Client: My target is the DUF7683 domain-containing protein from Cyanobacteriota. The site mixes acidic side chains with exposed aromatic rings, so an antibody must satisfy charge and cover greasy surface at once.

Target: MITHQPLVQRVIRWYDKYGDDFIGEKVLEDVNLSHLQSLFKVESINPMYDCYLIECTEQKKYLENTFSLEIYTDLYDYFIECDAI

Starting Fv: VH: QVQLQQSGAELMKPGASVKISCKATGYTSNDYFIEWVKQRPGHGLEWIGEIYLESGYTHYNEKFKGKATFTADKSSNTAYMQLSSLTSEDSAVYYCARRDKGRPPRKLYWGQGTSVTVSS VL: DIKMTQSPSSMYASLGERVTITCKASQDIYGFLNWFQQKPGKSPKTLIYRSNRLMDGVPSRFSGSGSGQDYSLTISSLEYEDMGIYYCLQAYSKPFTFGSGTKLEIK

The two are predicted to dock like this:
Amino acid sequence: MITHQPLVQRVIRWYDKYGDDFIGEKVLEDVNLSHLQSLFKVESINPMYDCYLIECTEQKKYLENTFSLEIYTDLYDYFIECDAI
Amino acid sequence: QVQLQQSGAELMKPGASVKISCKATGYTSNDYFIEWVKQRPGHGLEWIGEIYLESGYTHYNEKFKGKATFTADKSSNTAYMQLSSLTSEDSAVYYCARRDKGRPPRKLYWGQGTSVTVSS
Amino acid sequence: DIKMTQSPSSMYASLGERVTITCKASQDIYGFLNWFQQKPGKSPKTLIYRSNRLMDGVPSRFSGSGSGQDYSLTISSLEYEDMGIYYCLQAYSKPFTFGSGTKLEIK
């Protein structure tokens, strides 16, 4: 079982597409990191500590279904972010 | 107010190794990246890579793999870059820059630079 | 790698003049573009982040604009202290890449 590192928290954040205003966020529970790496096309050695823009339908659908989200990429820029805790 | 202080100028011989330090002051968190950048006259600026201070995770520009090695001491908020097997092509000013993670704005705060001169 | 095409490579402008410098990315960088200034013998100073956001302490005569692949830095009324070399940097995709620079001289 691949487990999340205990020093970080994964969060989806979204911002106004026409500015940088923060709109909302949701902490992602029970994240499968290896699947997230595959979805965003990053190498398995990359722990995804940076931010990643949601760009495609596959990313949107996975995140909506897995984390019970409604994602409106025509209105907002959505990022998978990582907070140190 | 965050400041980055780099180690002093280095005069090196070909084939040697050099280690440059980059200390962040005025900041208590290790939740940031340090970017490393090479500047040579007439060759512009090149991104060497980065290190995430909290974990020591590194990402290298493929061009610099085998040349540069990043380490960090998070207890002192200090990042290090070692350059190996020095040649005249490694003579440059090397900058570190702090980049916060987790915010899309991607602000950069620059260190003062470290001059490395490789001569025989 | 994302190529950043910066123009002009150098320019002369008069005090009080409006100056515009451009960068074009080889693909969409979603506004992850920084502008910085470097004076001779000095370290770089970031002026603009995320294409159009001013860093604290940067004079309001500096502004950034653009989206997609095309970005501009504008100085609305040139002052003597604005002399130096200006660079753009895309911070969207690794490796991060720089424009070739614009040397701004006042005459």

Consultant: All structures and outcomes here are computed, and none is measured. Numbering is sequential along each chain; H: marks the heavy chain, L: the light chain, and unprefixed residues are the target's.

Client: What does the first step, H:F33I, H:Y52W and L:Y92N, do?

Consultant: It is predicted to impair binding. H:Phe33 and H:Tyr52 originally pack against Tyr49, while L:Tyr92 grazes Glu55. The variant has no reliable pose, so the cause is unclear.

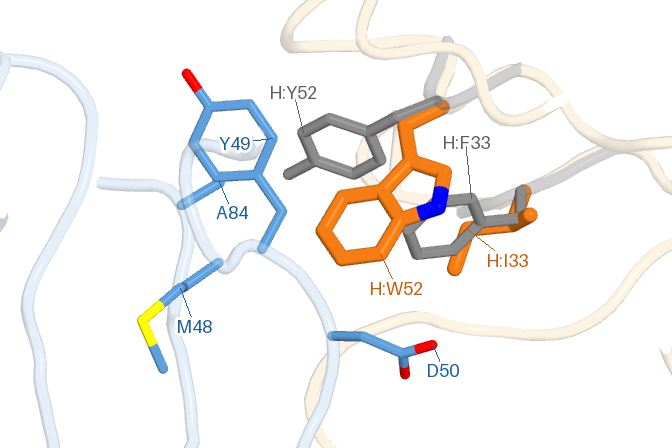
H:Y52W and H:F33I, overlaid on the earlier pose near Tyr49 and Asp50, with old side chains gray, new ones orange and target residues blue. Here and below, any dashes link polar atoms that lie close in one sampled model; a bond that most other predictions lack is treated as absent in the text.

Client: And H:Y57P with H:R106S?

Consultant: Predicted affinity is far lower. H:Tyr57 covers Asn46, Pro47 and Tyr49; H:Arg106 pairs with Asp50 and hydrogen-bonds to the Cys51 backbone. The new pose is uncertain, but these small replacements probably cannot reach as far.

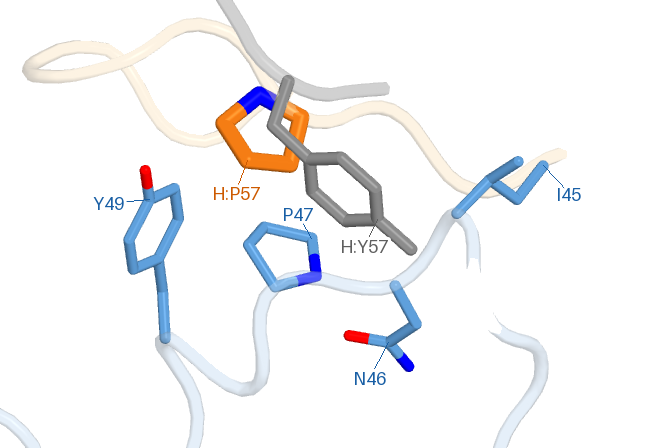
H:Y57P, overlaid on the earlier pose beside Asn46, Pro47 and Tyr49.

Client: What about H:E54L and H:P104R?

Consultant: Predicted binding is improved, making this the running best. In CDR-H2, H:Leu54 packs on Pro6, where glutamate had no stable contact. In CDR-H3, H:Arg104 gives up proline's packing on Tyr15 and Phe79. Both make the binder less negative or more positive, which may suit an acidic site.

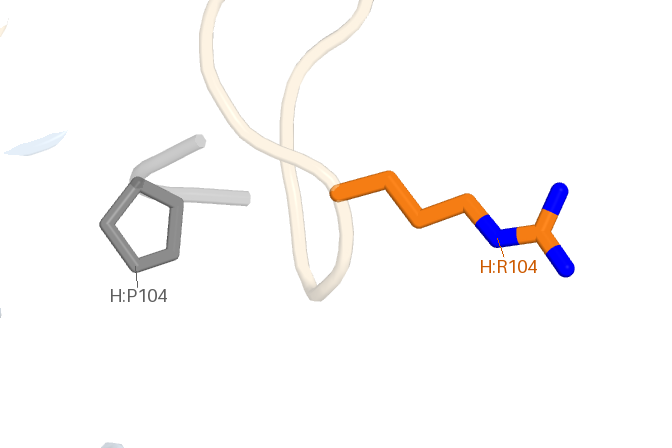
H:P104R, with the old binder overlaid on the new pose and no target residue close enough to draw.

Client: H:F33N with L:R50W?

Consultant: That underperforms badly in silico. It removes the ring against Tyr49 and Asp50, and the charge that pairs with Asp77. No dependable pose emerges.

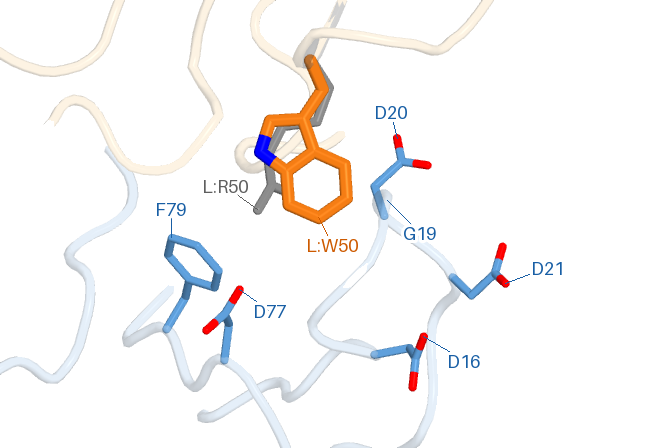
L:R50W, overlaid on the earlier pose near Asp20, Asp77 and Phe79.

Client: Suppose we take H:Y52G and H:Y57R.

Consultant: Predicted binding is sharply reduced. The variant cannot be placed confidently, but losing both CDR-H2 rings around Tyr49 is a plausible cause.

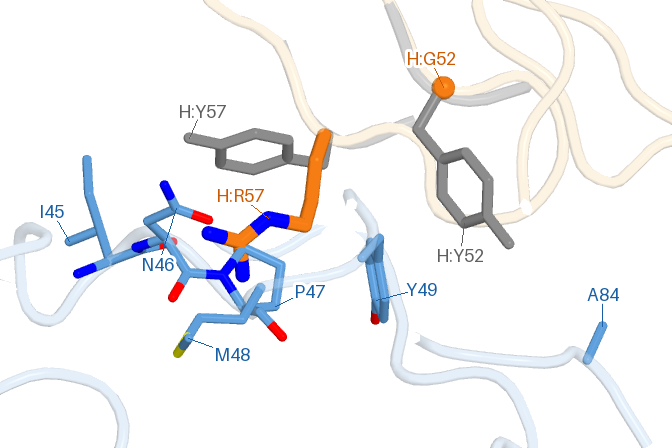
H:Y57R and H:Y52G, overlaid on the earlier pose near Pro47 and Tyr49.

Client: How do H:S55L and H:P105Q fare?

Consultant: They are predicted to be helpful and join the running best. H:Ser55 touches Thr3, Pro6 and Tyr49; leucine keeps only Tyr49, perhaps covering it better. Position H:105 makes no lasting contact either way. H:Phe33 also leaves Tyr49 and H:Leu54 leaves Pro6, so contacts hardly explain the gain.

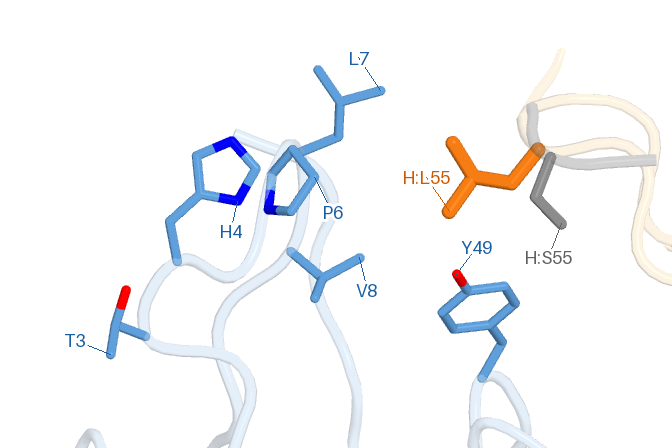
H:S55L near Thr3, Pro6 and Tyr49.

Client: And H:L54S, H:K101E and H:R103E?

Consultant: Predicted affinity is lower. H:Lys101's hydrogen bond to the Cys82 backbone and H:Arg103's packing on Tyr15 disappear, while position H:54 still just brushes Ala84. The acidic surface probably disfavors glutamates in CDR-H3.

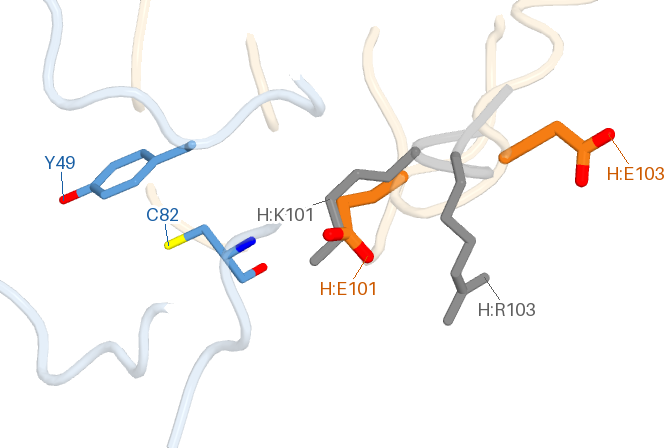
H:R103E and H:K101E near Tyr49 and Cys82, with the old binder overlaid on the new pose.

Client: What happens with H:Y57R, H:G102L and L:R50K?

Consultant: They are predicted to impair binding severely. H:Arg57 bonds to the Ile45 backbone and keeps Pro47 and Tyr49, but loses Asn46. H:Leu102 lacks glycine's light touch on Cys51. L:Lys50 drops the Asp77 salt bridge, suggesting that arginine's reach matters as well as its charge.

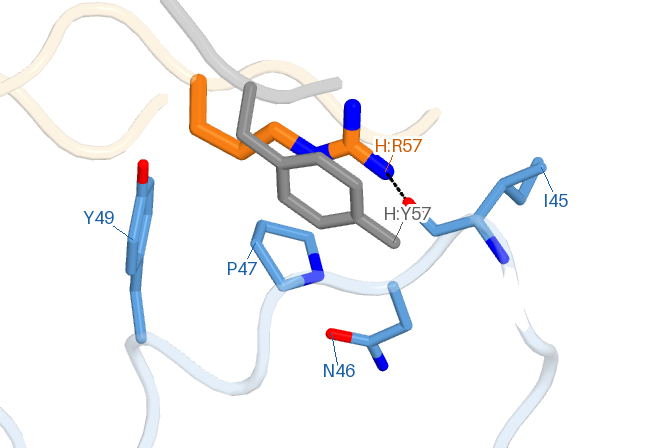
H:Y57R beside Ile45, Asn46, Pro47 and Tyr49.

Client: H:E50D and H:K101L?

Consultant: The pair is predicted to be very harmful. The shorter H:Asp50 withdraws a like charge from the target's Asp50, which ought to help. But H:Leu101 only skims the surface, and its side chain cannot replace lysine's hydrogen bond to Cys82, possibly the greater cost.

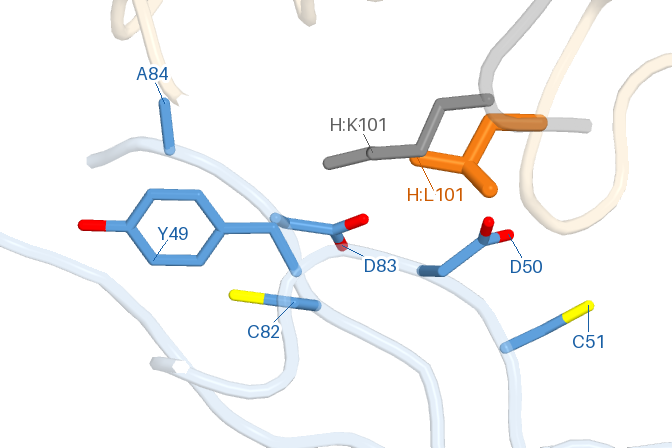
H:K101L near Asp50, Cys51 and Cys82.

Client: How about H:F33M, H:Y57F and L:Y92P?

Consultant: This underperforms in silico. H:Met33 and H:Phe57 preserve their predecessors' packing. However, L:Pro92 loses tyrosine's hydrogen bond to Glu55, and H:Arg106 releases the Cys51 backbone, so polar losses may be responsible.

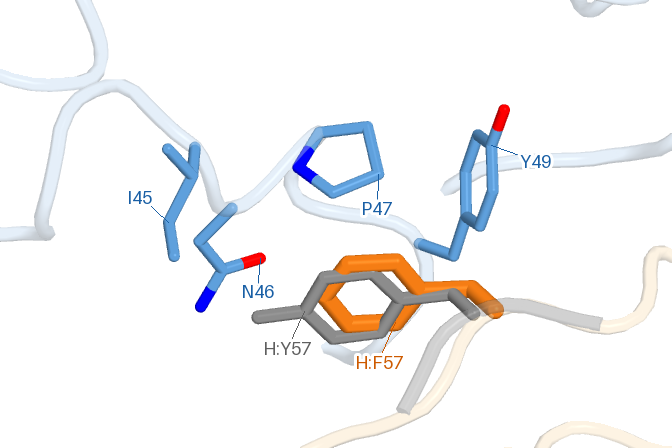
H:Y57F beside Asn46, Pro47 and Tyr49.

Client: And H:Y57E with L:R53K?

Consultant: Predicted binding is greatly reduced. L:Lys53 maintains the salt bridge to Asp20, whereas H:Glu57 loses Asn46 and brings an acid toward an acidic target. That makes H:Y57E the likelier cause.

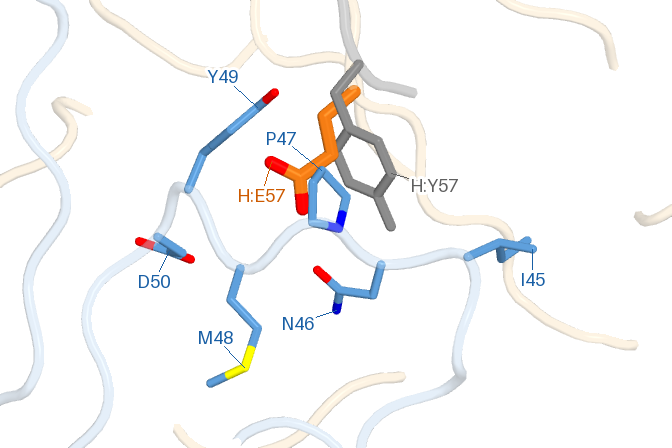
H:Y57E near Pro47, Tyr49 and Asp50.

Client: What do H:R106Y and L:R50I give?

Consultant: Much lower predicted affinity. Neutral side chains forfeit the salt bridges to Asp50 and Asp77, and the Cys51 bond goes too. H:Arg103 gains Phe79, but the light chain loses contacts with Asp50, Leu53 and Phe79.

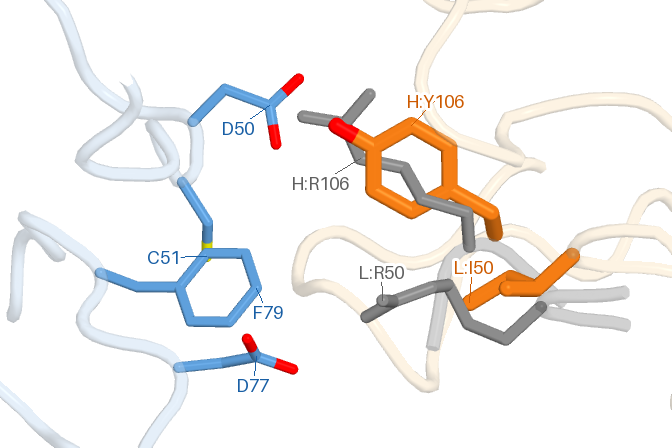
H:R106Y and L:R50I near Asp50, Cys51, Asp77 and Phe79.

Client: H:F33L, H:Y52T and H:R104K?

Consultant: These are predicted to be strongly harmful. H:Leu33 scarcely reaches Asp50, H:Thr52 leaves Tyr49, and H:Arg106 loses its salt bridge. In the running best, H:Arg104 now packs on Tyr15 and Phe79 and pairs with Asp20; lysine keeps that packing and switches to Asp77. The missing rings look more costly.

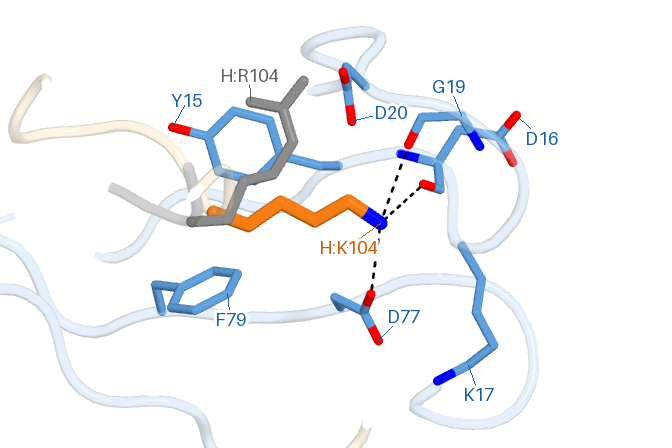
H:R104K among Tyr15, Asp20, Asp77 and Phe79.

Client: What of H:F33Y, H:Y52K and H:Y57P?

Consultant: Predicted binding is reduced by a wide margin. H:Tyr33 adds a hydrogen bond to Asp50, and H:Lys52 bonds to the Tyr49 and Cys82 backbones. Yet H:Pro57 retains only a glancing contact with Tyr49, the pose shifts, and H:Arg106 lets go of Asp50 and Cys51. The new bonds apparently cannot compensate.

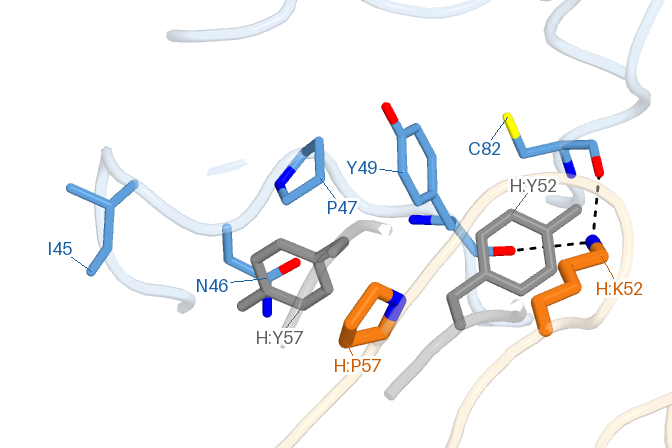
H:Y57P and H:Y52K near Pro47, Tyr49 and Cys82.

Client: And H:K107I, L:Y30S and L:A91L?

Consultant: This step outperforms in silico and becomes the running best. In CDR-L1, L:Ser30 sheds tyrosine's packing on Leu53 and Glu55 but still hydrogen-bonds to Glu55. Positions H:107 and L:91 make no persistent target contact before or after. H:Arg103 gains Phe79 and the Asp20 backbone, while H:Arg106 and L:Lys94 lose their Asp50 salt bridges. The loops may settle differently, but no single mutation can be credited.

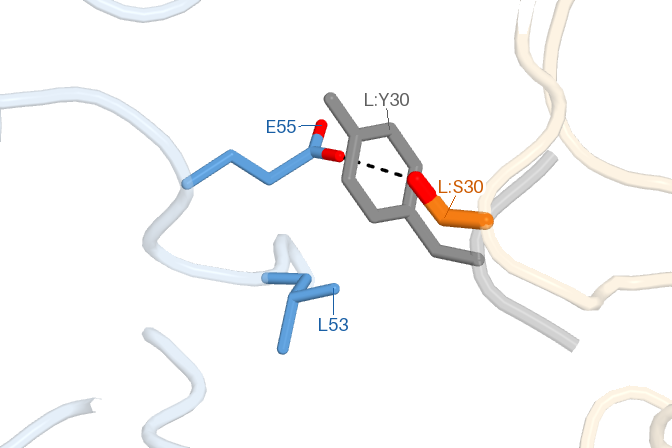
L:Y30S beside Leu53 and Glu55.

Client: How do H:Y57Q, L:S30N and L:F32W compare?

Consultant: Predicted affinity is substantially lower. L:Asn30 keeps the Glu55 bond, and L:Trp32 still packs on Leu53 and Phe79. H:Gln57 loses Asn46, like the other nonaromatic replacements with a modelled pose, and L:Tyr92 detaches from Glu55. Either loss could matter.

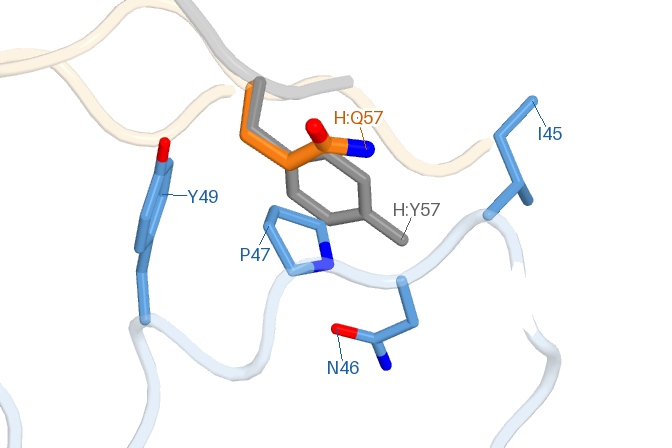
H:Y57Q beside Asn46, Pro47 and Tyr49.

Client: And H:L55S with H:Y57F?

Consultant: They are predicted to impair binding. H:Ser55 keeps leucine's current contacts with Pro6 and Tyr49 and adds a backbone bond to His4; H:Phe57 keeps its packing and adds Ile45. These contacts do not explain the decline.

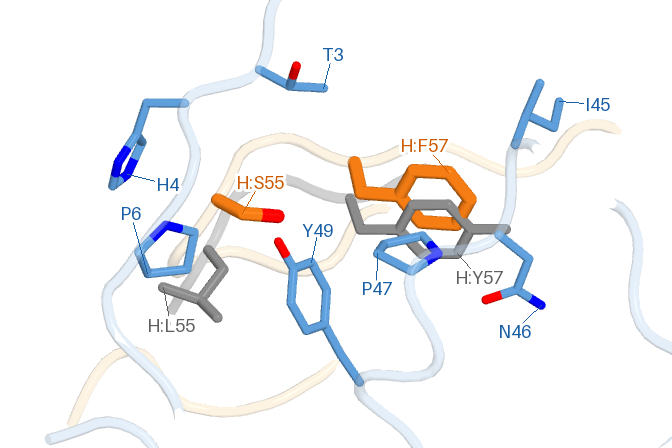
H:Y57F and H:L55S near His4, Pro6, Ile45 and Tyr49.

Client: Which design is best overall?

Consultant: The one carrying H:E54L, H:S55L, H:P104R, H:P105Q, H:K107I, L:Y30S and L:A91L. Its predicted binding is far better than the start's, with a confidently modelled interface.

Final Fv: VH: QVQLQQSGAELMKPGASVKISCKATGYTSNDYFIEWVKQRPGHGLEWIGEIYLLLGYTHYNEKFKGKATFTADKSSNTAYMQLSSLTSEDSAVYYCARRDKGRRQRILYWGQGTSVTVSS VL: DIKMTQSPSSMYASLGERVTITCKASQDISGFLNWFQQKPGKSPKTLIYRSNRLMDGVPSRFSGSGSGQDYSLTISSLEYEDMGIYYCLQLYSKPFTFGSGTKLEIK

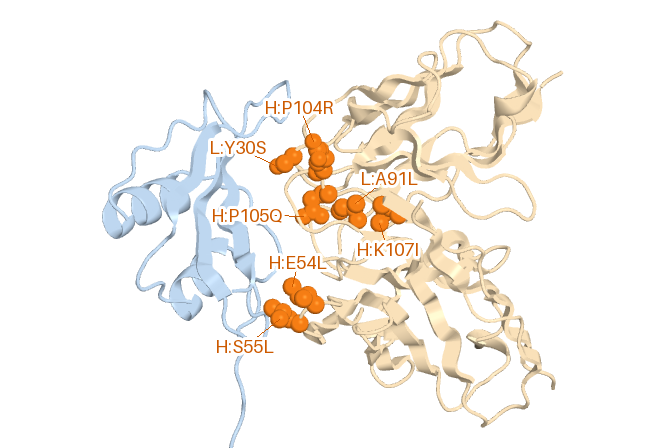
The final complex, with the target pale blue, the binder pale orange and side chains that differ from the start as orange spheres.

Client: So what does this target want?

Consultant: Mutations always come in groups here, so each position's role is inferred. The predictions favor aromatic cover: H:Tyr57 across Asn46, Pro47 and Tyr49, H:Tyr52 on Tyr49, H:Phe33 on Asp50, and L:Phe32 on Leu53 and Phe79. Hydrophobic H:Leu55 adds packing on Pro6 and Tyr49.

They also favor long, positive side chains: H:Arg99 at Asp50, L:Arg50 at Asp77, L:Arg53 at Asp20, H:Lys101 at the Cys82 backbone, and H:Arg103 over Tyr15 and Phe79. Glu55 takes hydrogen bonds from L:Ser30 and L:Tyr92. Avoid stripping the heavy-chain rings, replacing L:Arg50 or putting acids into CDR-H3, and do not assume that extra contacts mean higher predicted affinity.